User: My target is an ACT domain-containing protein from Opitutae: MPLVIQLLPGEFAIARLPADAAIPDWARSTVFSATTRTTDELSILCPAVQIPPAVKHEAGWRLFKLRGPFNFTETGILSSVLDPLAFSRISILAHSTFDTDYVLVKQAQVEDAVRTLRNAEHTVERLT

The starting design is a 64-residue minibinder: RDVTAAEVRARWPELRQAYFVRRPADGRLYAVLVQDEEFSEEDRRAKREFIGPRYRVVFRRRRR

Modelled complex:
């Protein structure tokens, strides 16, 4: 199913804190942030610029948003994006929300990702 | 001229996805076709003939 996919401006990173850590103030964003706590870790996905250097993190991610909303009964939405990227051997992070899905790709592979997604009939818009 | 993914999907509406890609590892052109049902041998041949010999056609069944 053809989608509209938006490449957001800016660099994102994923940070790791101990599972019992308090959620730090720098984790907040008006653009995009996600905080996931498990018994093993507190994982934070947010703009890279906000993350203190001493915090363990992996930077250099660019954020694609699938333009939703989608009904929970719709199948194959995320897979229609991830399958072409995987076939092209592009590494990803994925994050689902109530309304839609987000996919992150390393900066060095962004142009390959855009081409791959367009070849899979998706529309890719670059937000500024 | 090469057929497009849109033309392939128009010809076979049961396909969930079709995409054409050059794979970096081997530099070859692939046409990946995805549907819910198995592809019969007749289906495979018809799709290869329509797409043409420049593309290696890959038939994928949707995973559940």
């Amino acid at each position: 199913m053809p989608l509209v996919i938006q490449l957001l401006p800016g660099e994102f990173a994923i940070a790791r804190l101990p599972a019992d850590a308090a959620i730090p103030d720098w984790a907040r964003s008006t653009v995009f942030s996600a905080t996931t706590r498990t018994t093993d870790e507190l994982s934070i996905l947010c703009p890279a610029v906000q993350i203190p250097p001493a915090v363990k993190h992996e930077a250099g991610w660019r954020l694609f948003k699938l333009r939703g909303p989608f009904n929970f009964t719709e199948t194959g939405i995320l897979s229609s994006v991830l399958d072409p990227l995987a076939f092209s051997r592009i590494s990803i992070l994925a994050h689902s929300t109530f309304d839609t899905d987000y996919v992150l790709v390393k900066q060095a592979q962004v142009e390959d990702a855009v081409r791959t997604l367009r070849n899979a009939e998706h529309t890719v818009e670059r937000l500024t | 001229r090469d057929v497009t993914a849109a033309e392939v999907r128009a010809r076979w509406p049961e396909l969930r996805q079709a995409y054409f890609v050059r794979r970096p590892a081997d530099g070859r052109l692939y046409a990946v076709l995805v549907q819910d049902e198995e592809f019969s041998e007749e289906d495979r041949r018809a799709k290869r003939e329509f797409i043409g010999p420049r593309y290696r056609v890959v038939f994928r069944r949707r995973r559940r």

What is the site like?

Expert: Target helices supply Ser79, Ser80, Asp83, Pro84, Phe87, Ser88, Thr116, Asn119 and Ala120, while loops add Met1, Thr75, Gly76, Arg89 and Glu121. All structures and binding changes here are computed, not measured.

User: Does Q17Y+A18I+R23A improve binding, or is it a liability?

Expert: It improves predicted binding and becomes the working design. The start has no reliable placement on the target. Now binder Tyr17 rests against target Ser79, Ser80 and Asp83, hydrogen-bonding to Asp83. Binder Ile18 meets target Glu121 through packing and a backbone hydrogen bond, and binder Ala23 touches target Phe87. All three edits lie in the first strand, and none can be credited alone.

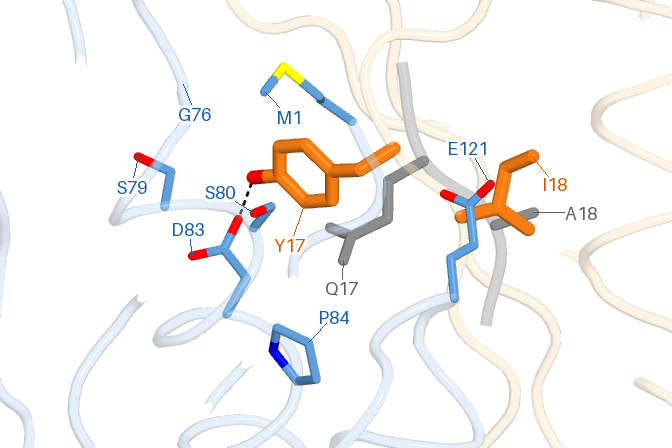
Q17Y+A18I near target Ser79, Ser80, Asp83 and Glu121, with old side chains gray, new ones orange and target residues blue. These views use one predicted model apiece and draw its polar contacts as dashes; the discussion ignores those that don't recur across predictions.

User: Is R62F worth synthesizing for tighter binding?

Expert: Likely yes: predicted binding improves, and the edit is kept. The binder's loop arginine has no steady contact, whereas Phe62 lies against target Thr75 and Gly76. A flat ring plausibly suits the backbone that glycine leaves exposed.

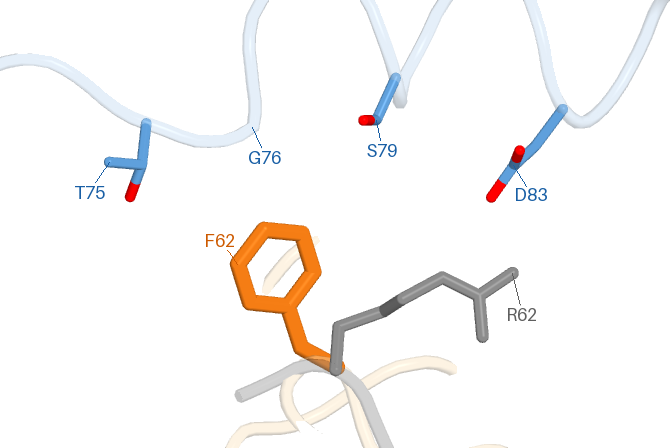
R62F beside target Thr75 and Gly76.

User: Any binding benefit from A5N+I18V+F20Y?

Expert: None; it's a large predicted liability and is dropped. In the working design, Ala5 grazes target Asn119 and Glu121, Ile18 contacts Glu121, and Phe20 pairs backbones with Asn119. The variant has no dependable placement, and the cause can't be isolated.

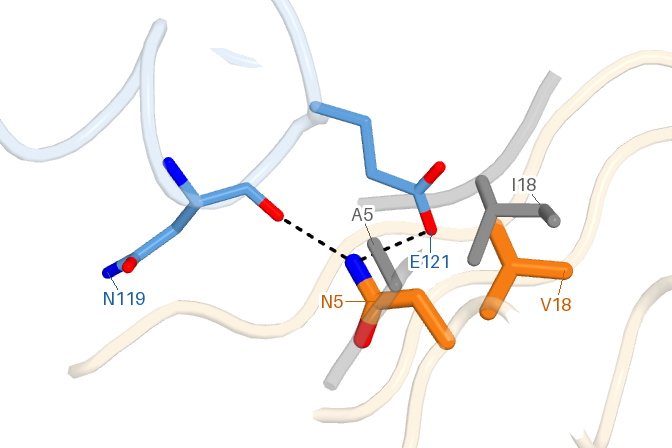
A5N+I18V near target Asn119 and Glu121.

User: If V21L were made, would it lose grip?

Expert: Yes, its modelled grip loosens sharply, so it is set aside. Binder Val21 sits against target Phe87 and Ser88. The longer leucine may fit poorly in this sequence, which no longer docks convincingly.

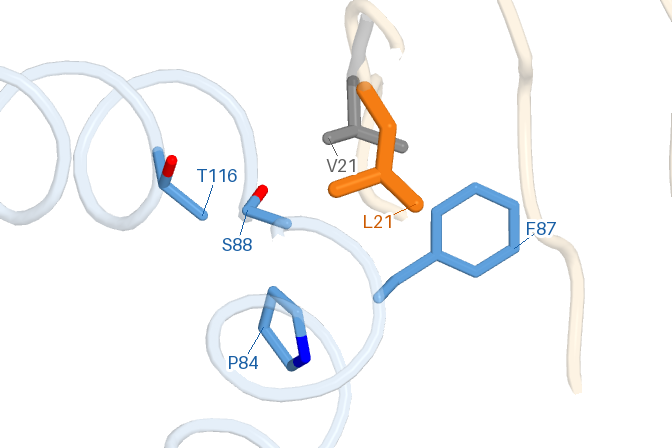
V21L overlaid on the earlier design's pose, near target Phe87 and Ser88.

User: Does I18R+R60L+F62L help or hurt?

Expert: It hurts predicted binding badly and is discarded. It replaces binder residues touching target Glu121, Thr75 and Gly76, and removes third-strand Arg60's salt bridge to target Asp83. Any of these could explain why no clear pose remains.

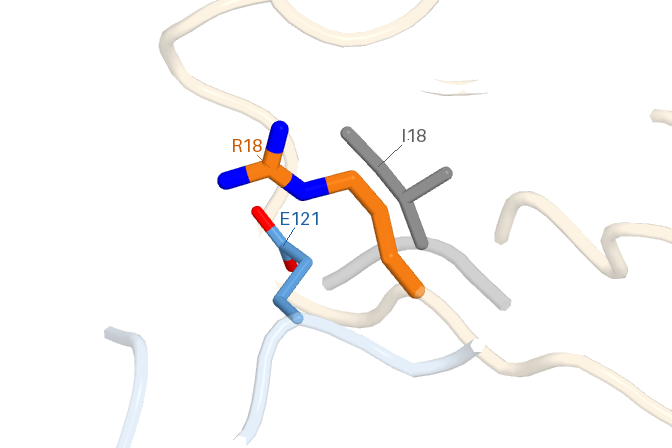
I18R overlaid on the earlier design's pose, beside target Glu121.

User: Is I18L+A23K+F62R worth making?

Expert: No, it is expected to bind far worse. It reshapes the side chain against target Glu121, puts a charge where binder Ala23 meets target Phe87, and undoes the helpful R62F. Docking becomes uncertain, and the working design stands.

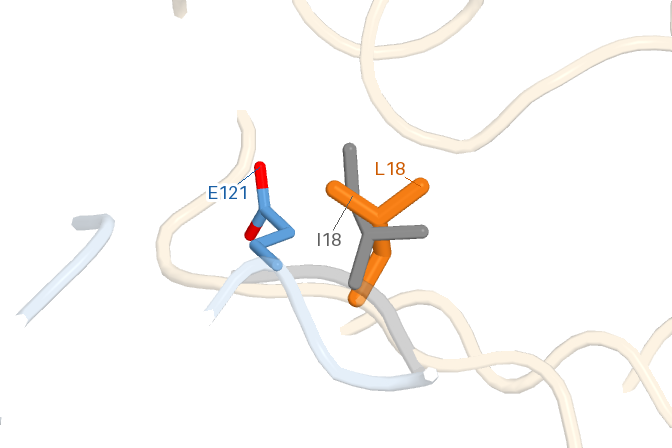
I18L beside target Glu121.

User: Any benefit from Y19L?

Expert: None; predicted binding falls steeply, so tyrosine stays. Binder Tyr19 nestles among target Asp83, Pro84, Phe87 and Ala120. Leucine gives no reliable pose, perhaps because it cannot match a broad aromatic face against proline and phenylalanine rings.

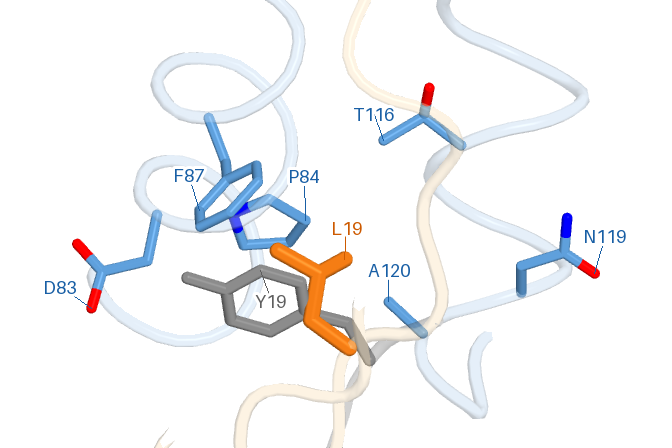
Y19L overlaid on the earlier design's pose, near target Asp83, Pro84, Phe87 and Ala120.

User: Would R16K+F20L+R60K lose grip?

Expert: Yes, its predicted grip loosens greatly, and it is dropped. Binder Arg16 hydrogen-bonds to target Thr75, Phe20 to target Asn119, and Arg60 pairs with target Asp83. The variant docks unconvincingly. Lysine keeps the charge but lacks arginine's forked hydrogen-bonding group, which may matter, though F20L could contribute.

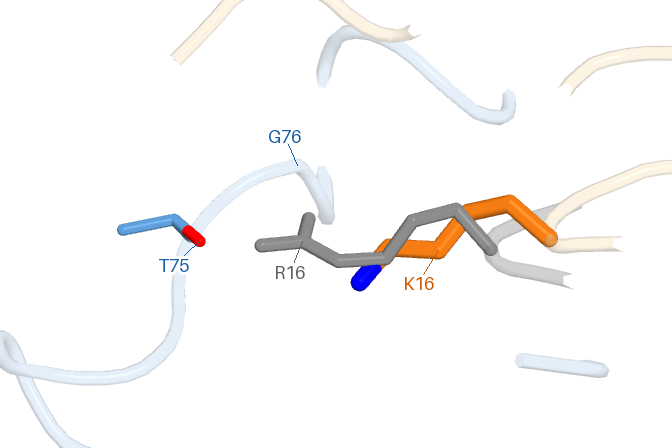
R16K near target Thr75 and Gly76.

User: Is R9K+I18A+F62S an improvement or a liability?

Expert: A large predicted liability, so it isn't kept. Binder Arg9, in the first helix, forms a salt bridge with target Glu121. Altering it while shrinking binder Ile18 and Phe62 plausibly costs both pairing and packing, and no clear pose emerges.

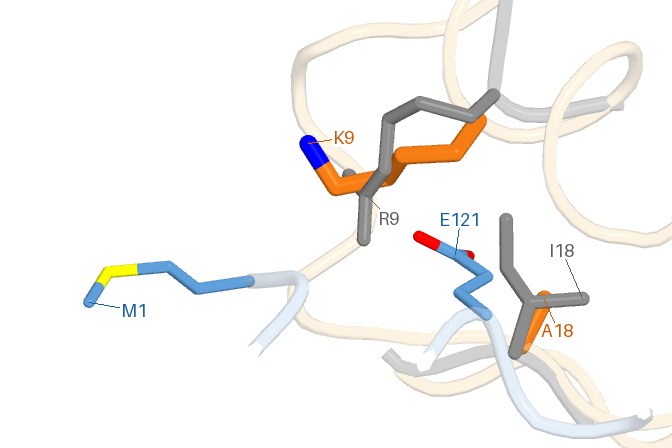
R9K+I18A near target Met1 and Glu121.

User: Is F20M+V21L+R28K worth synthesizing?

Expert: Likely yes: predicted binding improves, making this the working design. Binder Met20 retains the backbone bond to target Asn119. Binder Leu21 keeps target Phe87 and trades Ser88 for Pro84, Thr116 and Asn119. Binder position 28 has no steady contact either way, and Val32 loses its packing against target Phe87. Since V21L alone fares badly, leucine apparently depends on one or both accompanying edits; the contacts don't show why.

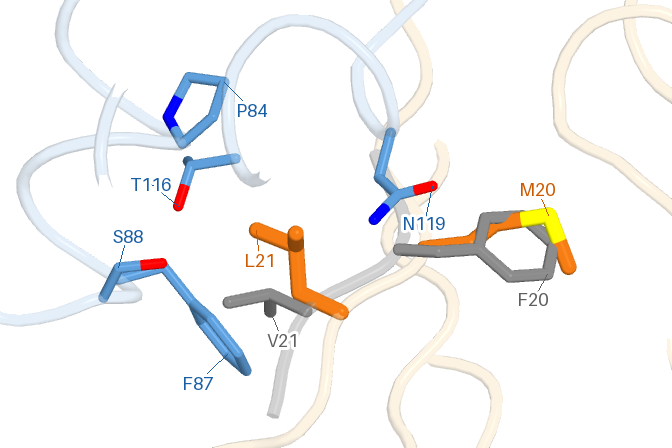
F20M+V21L near target Pro84, Phe87, Ser88, Thr116 and Asn119.

User: Any benefit from R9I+I18A+V32F?

Expert: None; it's a large computed setback and is dropped. It removes the salt bridge to target Glu121, trims the packing there, and enlarges a residue skimming target Phe87. With no trustworthy pose, these effects can't be separated.

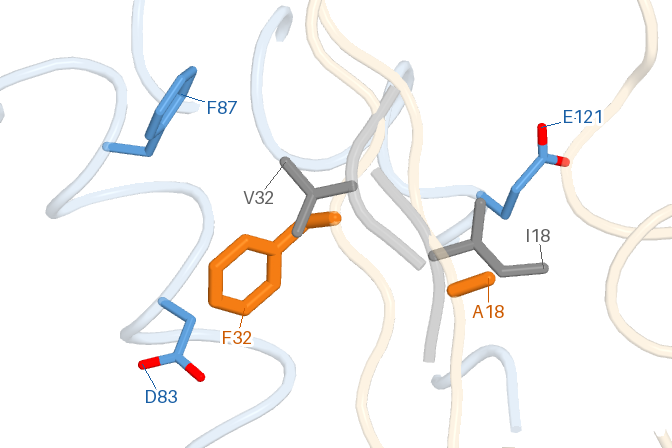
I18A+V32F near target Asp83, Phe87 and Glu121.

User: Would R9N lose grip?

Expert: Yes, its modelled grip is far looser, so arginine stays. Binder Asn9 touches and hydrogen-bonds to target Glu121, but the salt bridge disappears, as does binder Ile18's backbone bond to that glutamate. A short, neutral partner seems insufficient.

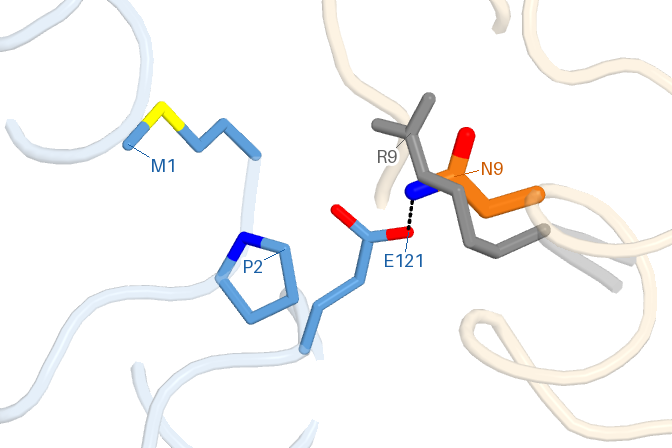
R9N near target Met1, Pro2 and Glu121.

User: Does Y17R+L21F+F62R help or hurt?

Expert: It hurts predicted binding greatly and is discarded. Arginines replace the rings lying against target Ser79, Ser80, Thr75 and Gly76, while binder Leu21 gives way to something bulkier. No reliable pose remains, possibly through lost packing or crowding.

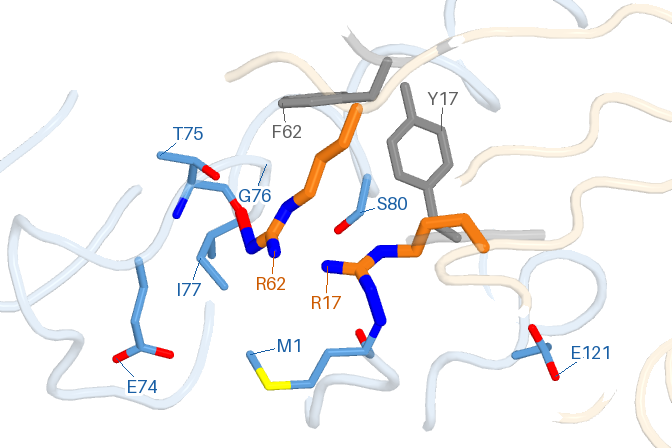
Y17R+F62R near target Thr75, Gly76 and Ser80.

User: Is R16F+Y19H+A25S worth making?

Expert: No, expect far weaker binding; the working design stands. Phenylalanine cannot supply binder Arg16's side-chain hydrogen bonding to target Thr75, and histidine is smaller and more polar than binder Tyr19. Binder Ala25 only brushes target Arg89. Placement becomes uncertain, with no single cause established.

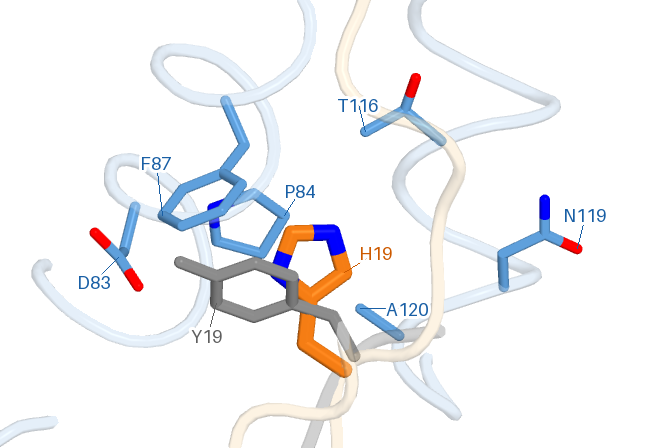
Y19H near target Asp83, Pro84, Phe87 and Ala120.

User: Any benefit from I18H+R22Y+Y30E?

Expert: None; it's a large predicted liability and isn't kept. Binder Ile18 contacts target Glu121, while Arg22 grazes and second-strand Tyr30 leans on target Phe87. The variant lacks a clear pose. Glutamate may suit that nonpolar ring poorly, but this round doesn't isolate it.

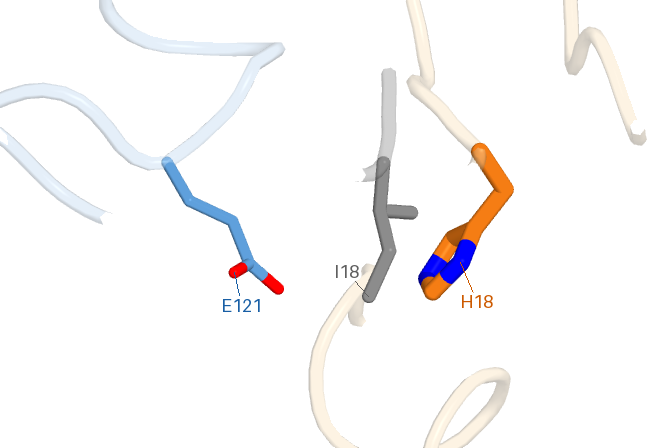
I18H beside target Glu121.

User: Would R9K alone lose grip?

Expert: Yes, its predicted grip loosens sharply, so it is dropped. Lysine preserves the positive charge facing target Glu121, yet dependable docking is lost. Arginine's reach and hydrogen-bonding geometry probably matter too.

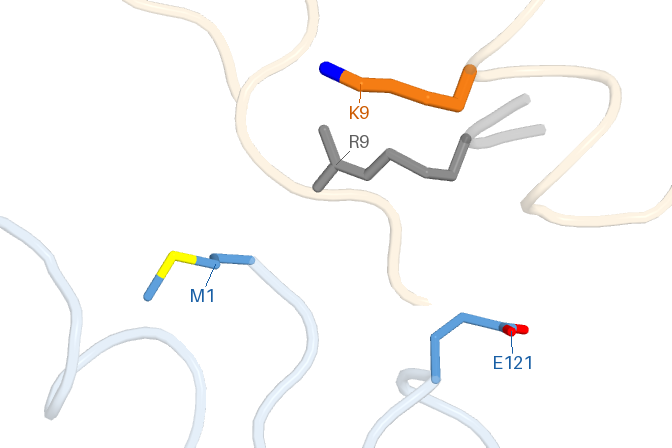
R9K near target Met1 and Glu121.

User: Is Y17F+V32I+R60Q an improvement or a liability?

Expert: A large predicted liability, and it is set aside. Target Asp83 loses both binder Tyr17's hydroxyl and Arg60's charge, which may explain the uncertain placement. Binder Val32 hardly meets target Phe87, though its edit could contribute.

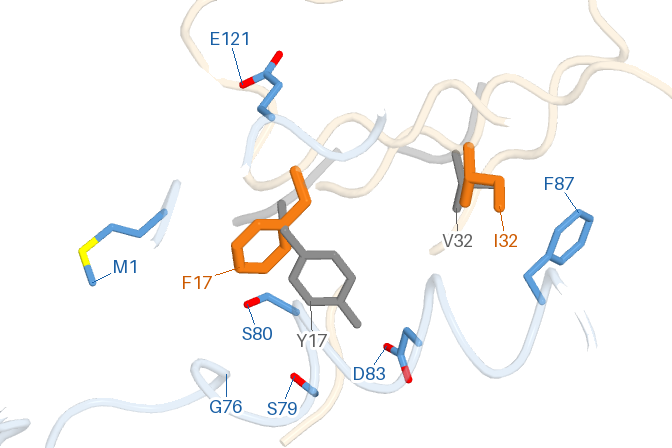
Y17F+V32I near target Ser79, Ser80, Asp83 and Phe87.

User: Is A5H+R16M+R60Q worth synthesizing?

Expert: No, it is predicted to bind far worse and is dropped. It removes the arginines engaging target Thr75 and Asp83, and enlarges binder Ala5 near target Asn119 and Glu121. Lost polar contacts are a plausible reason why it finds no convincing pose.

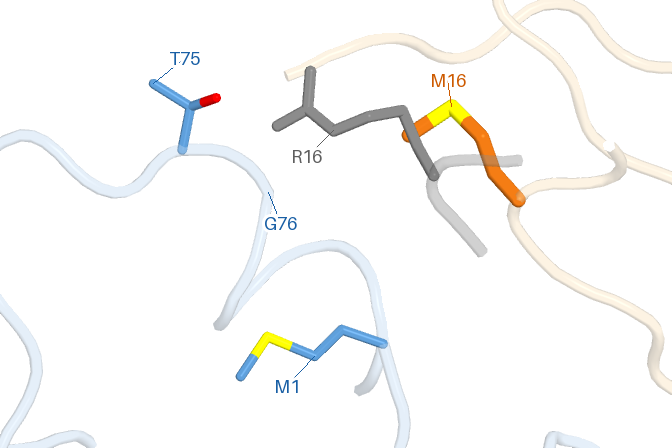
R16M near target Met1, Thr75 and Gly76.

User: Which design is best overall?

Expert: The one carrying Q17Y+A18I+F20M+V21L+R23A+R28K+R62F, with a confidently modelled interface and far better predicted binding than the start: RDVTAAEVRARWPELRYIYMLRAPADGKLYAVLVQDEEFSEEDRRAKREFIGPRYRVVFRRFRR

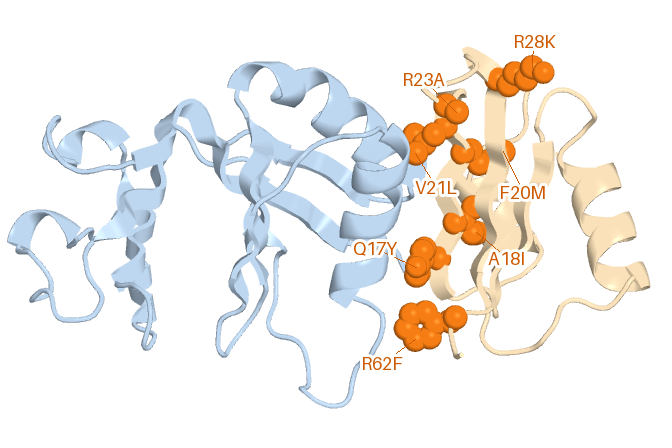
The whole final complex, with the target pale blue, the binder pale orange and side chains that differ from the start as orange spheres.

User: What does this target want from a binder?

Expert: The predictions favor a strand laid along the site, with backbone hydrogen bonds linking binder Arg16, Ile18 and Met20 to target Met1, Glu121 and Asn119, respectively. Around target Pro84 and Phe87, they favor aromatic or nonpolar side chains: binder Tyr19, Leu21, Ala23 and Tyr30, with leucine depending on its sequence context. Binder Pro24 covers target Ser88 and Arg89, and binder Phe62 covers target Thr75 and Gly76. The polar partners are binder Arg9 for target Glu121, Arg16 for target Thr75, and Tyr17 and Arg60 for target Asp83.

Single edits give the clearest support to arginine at binder position 9, tyrosine at 19 and phenylalanine at 62. The predictions disfavor lysine or asparagine at 9 and leucine at 19. Replacing binder Arg16, Tyr17, Ile18 or Arg60 also looks risky, though that evidence comes only from combined edits.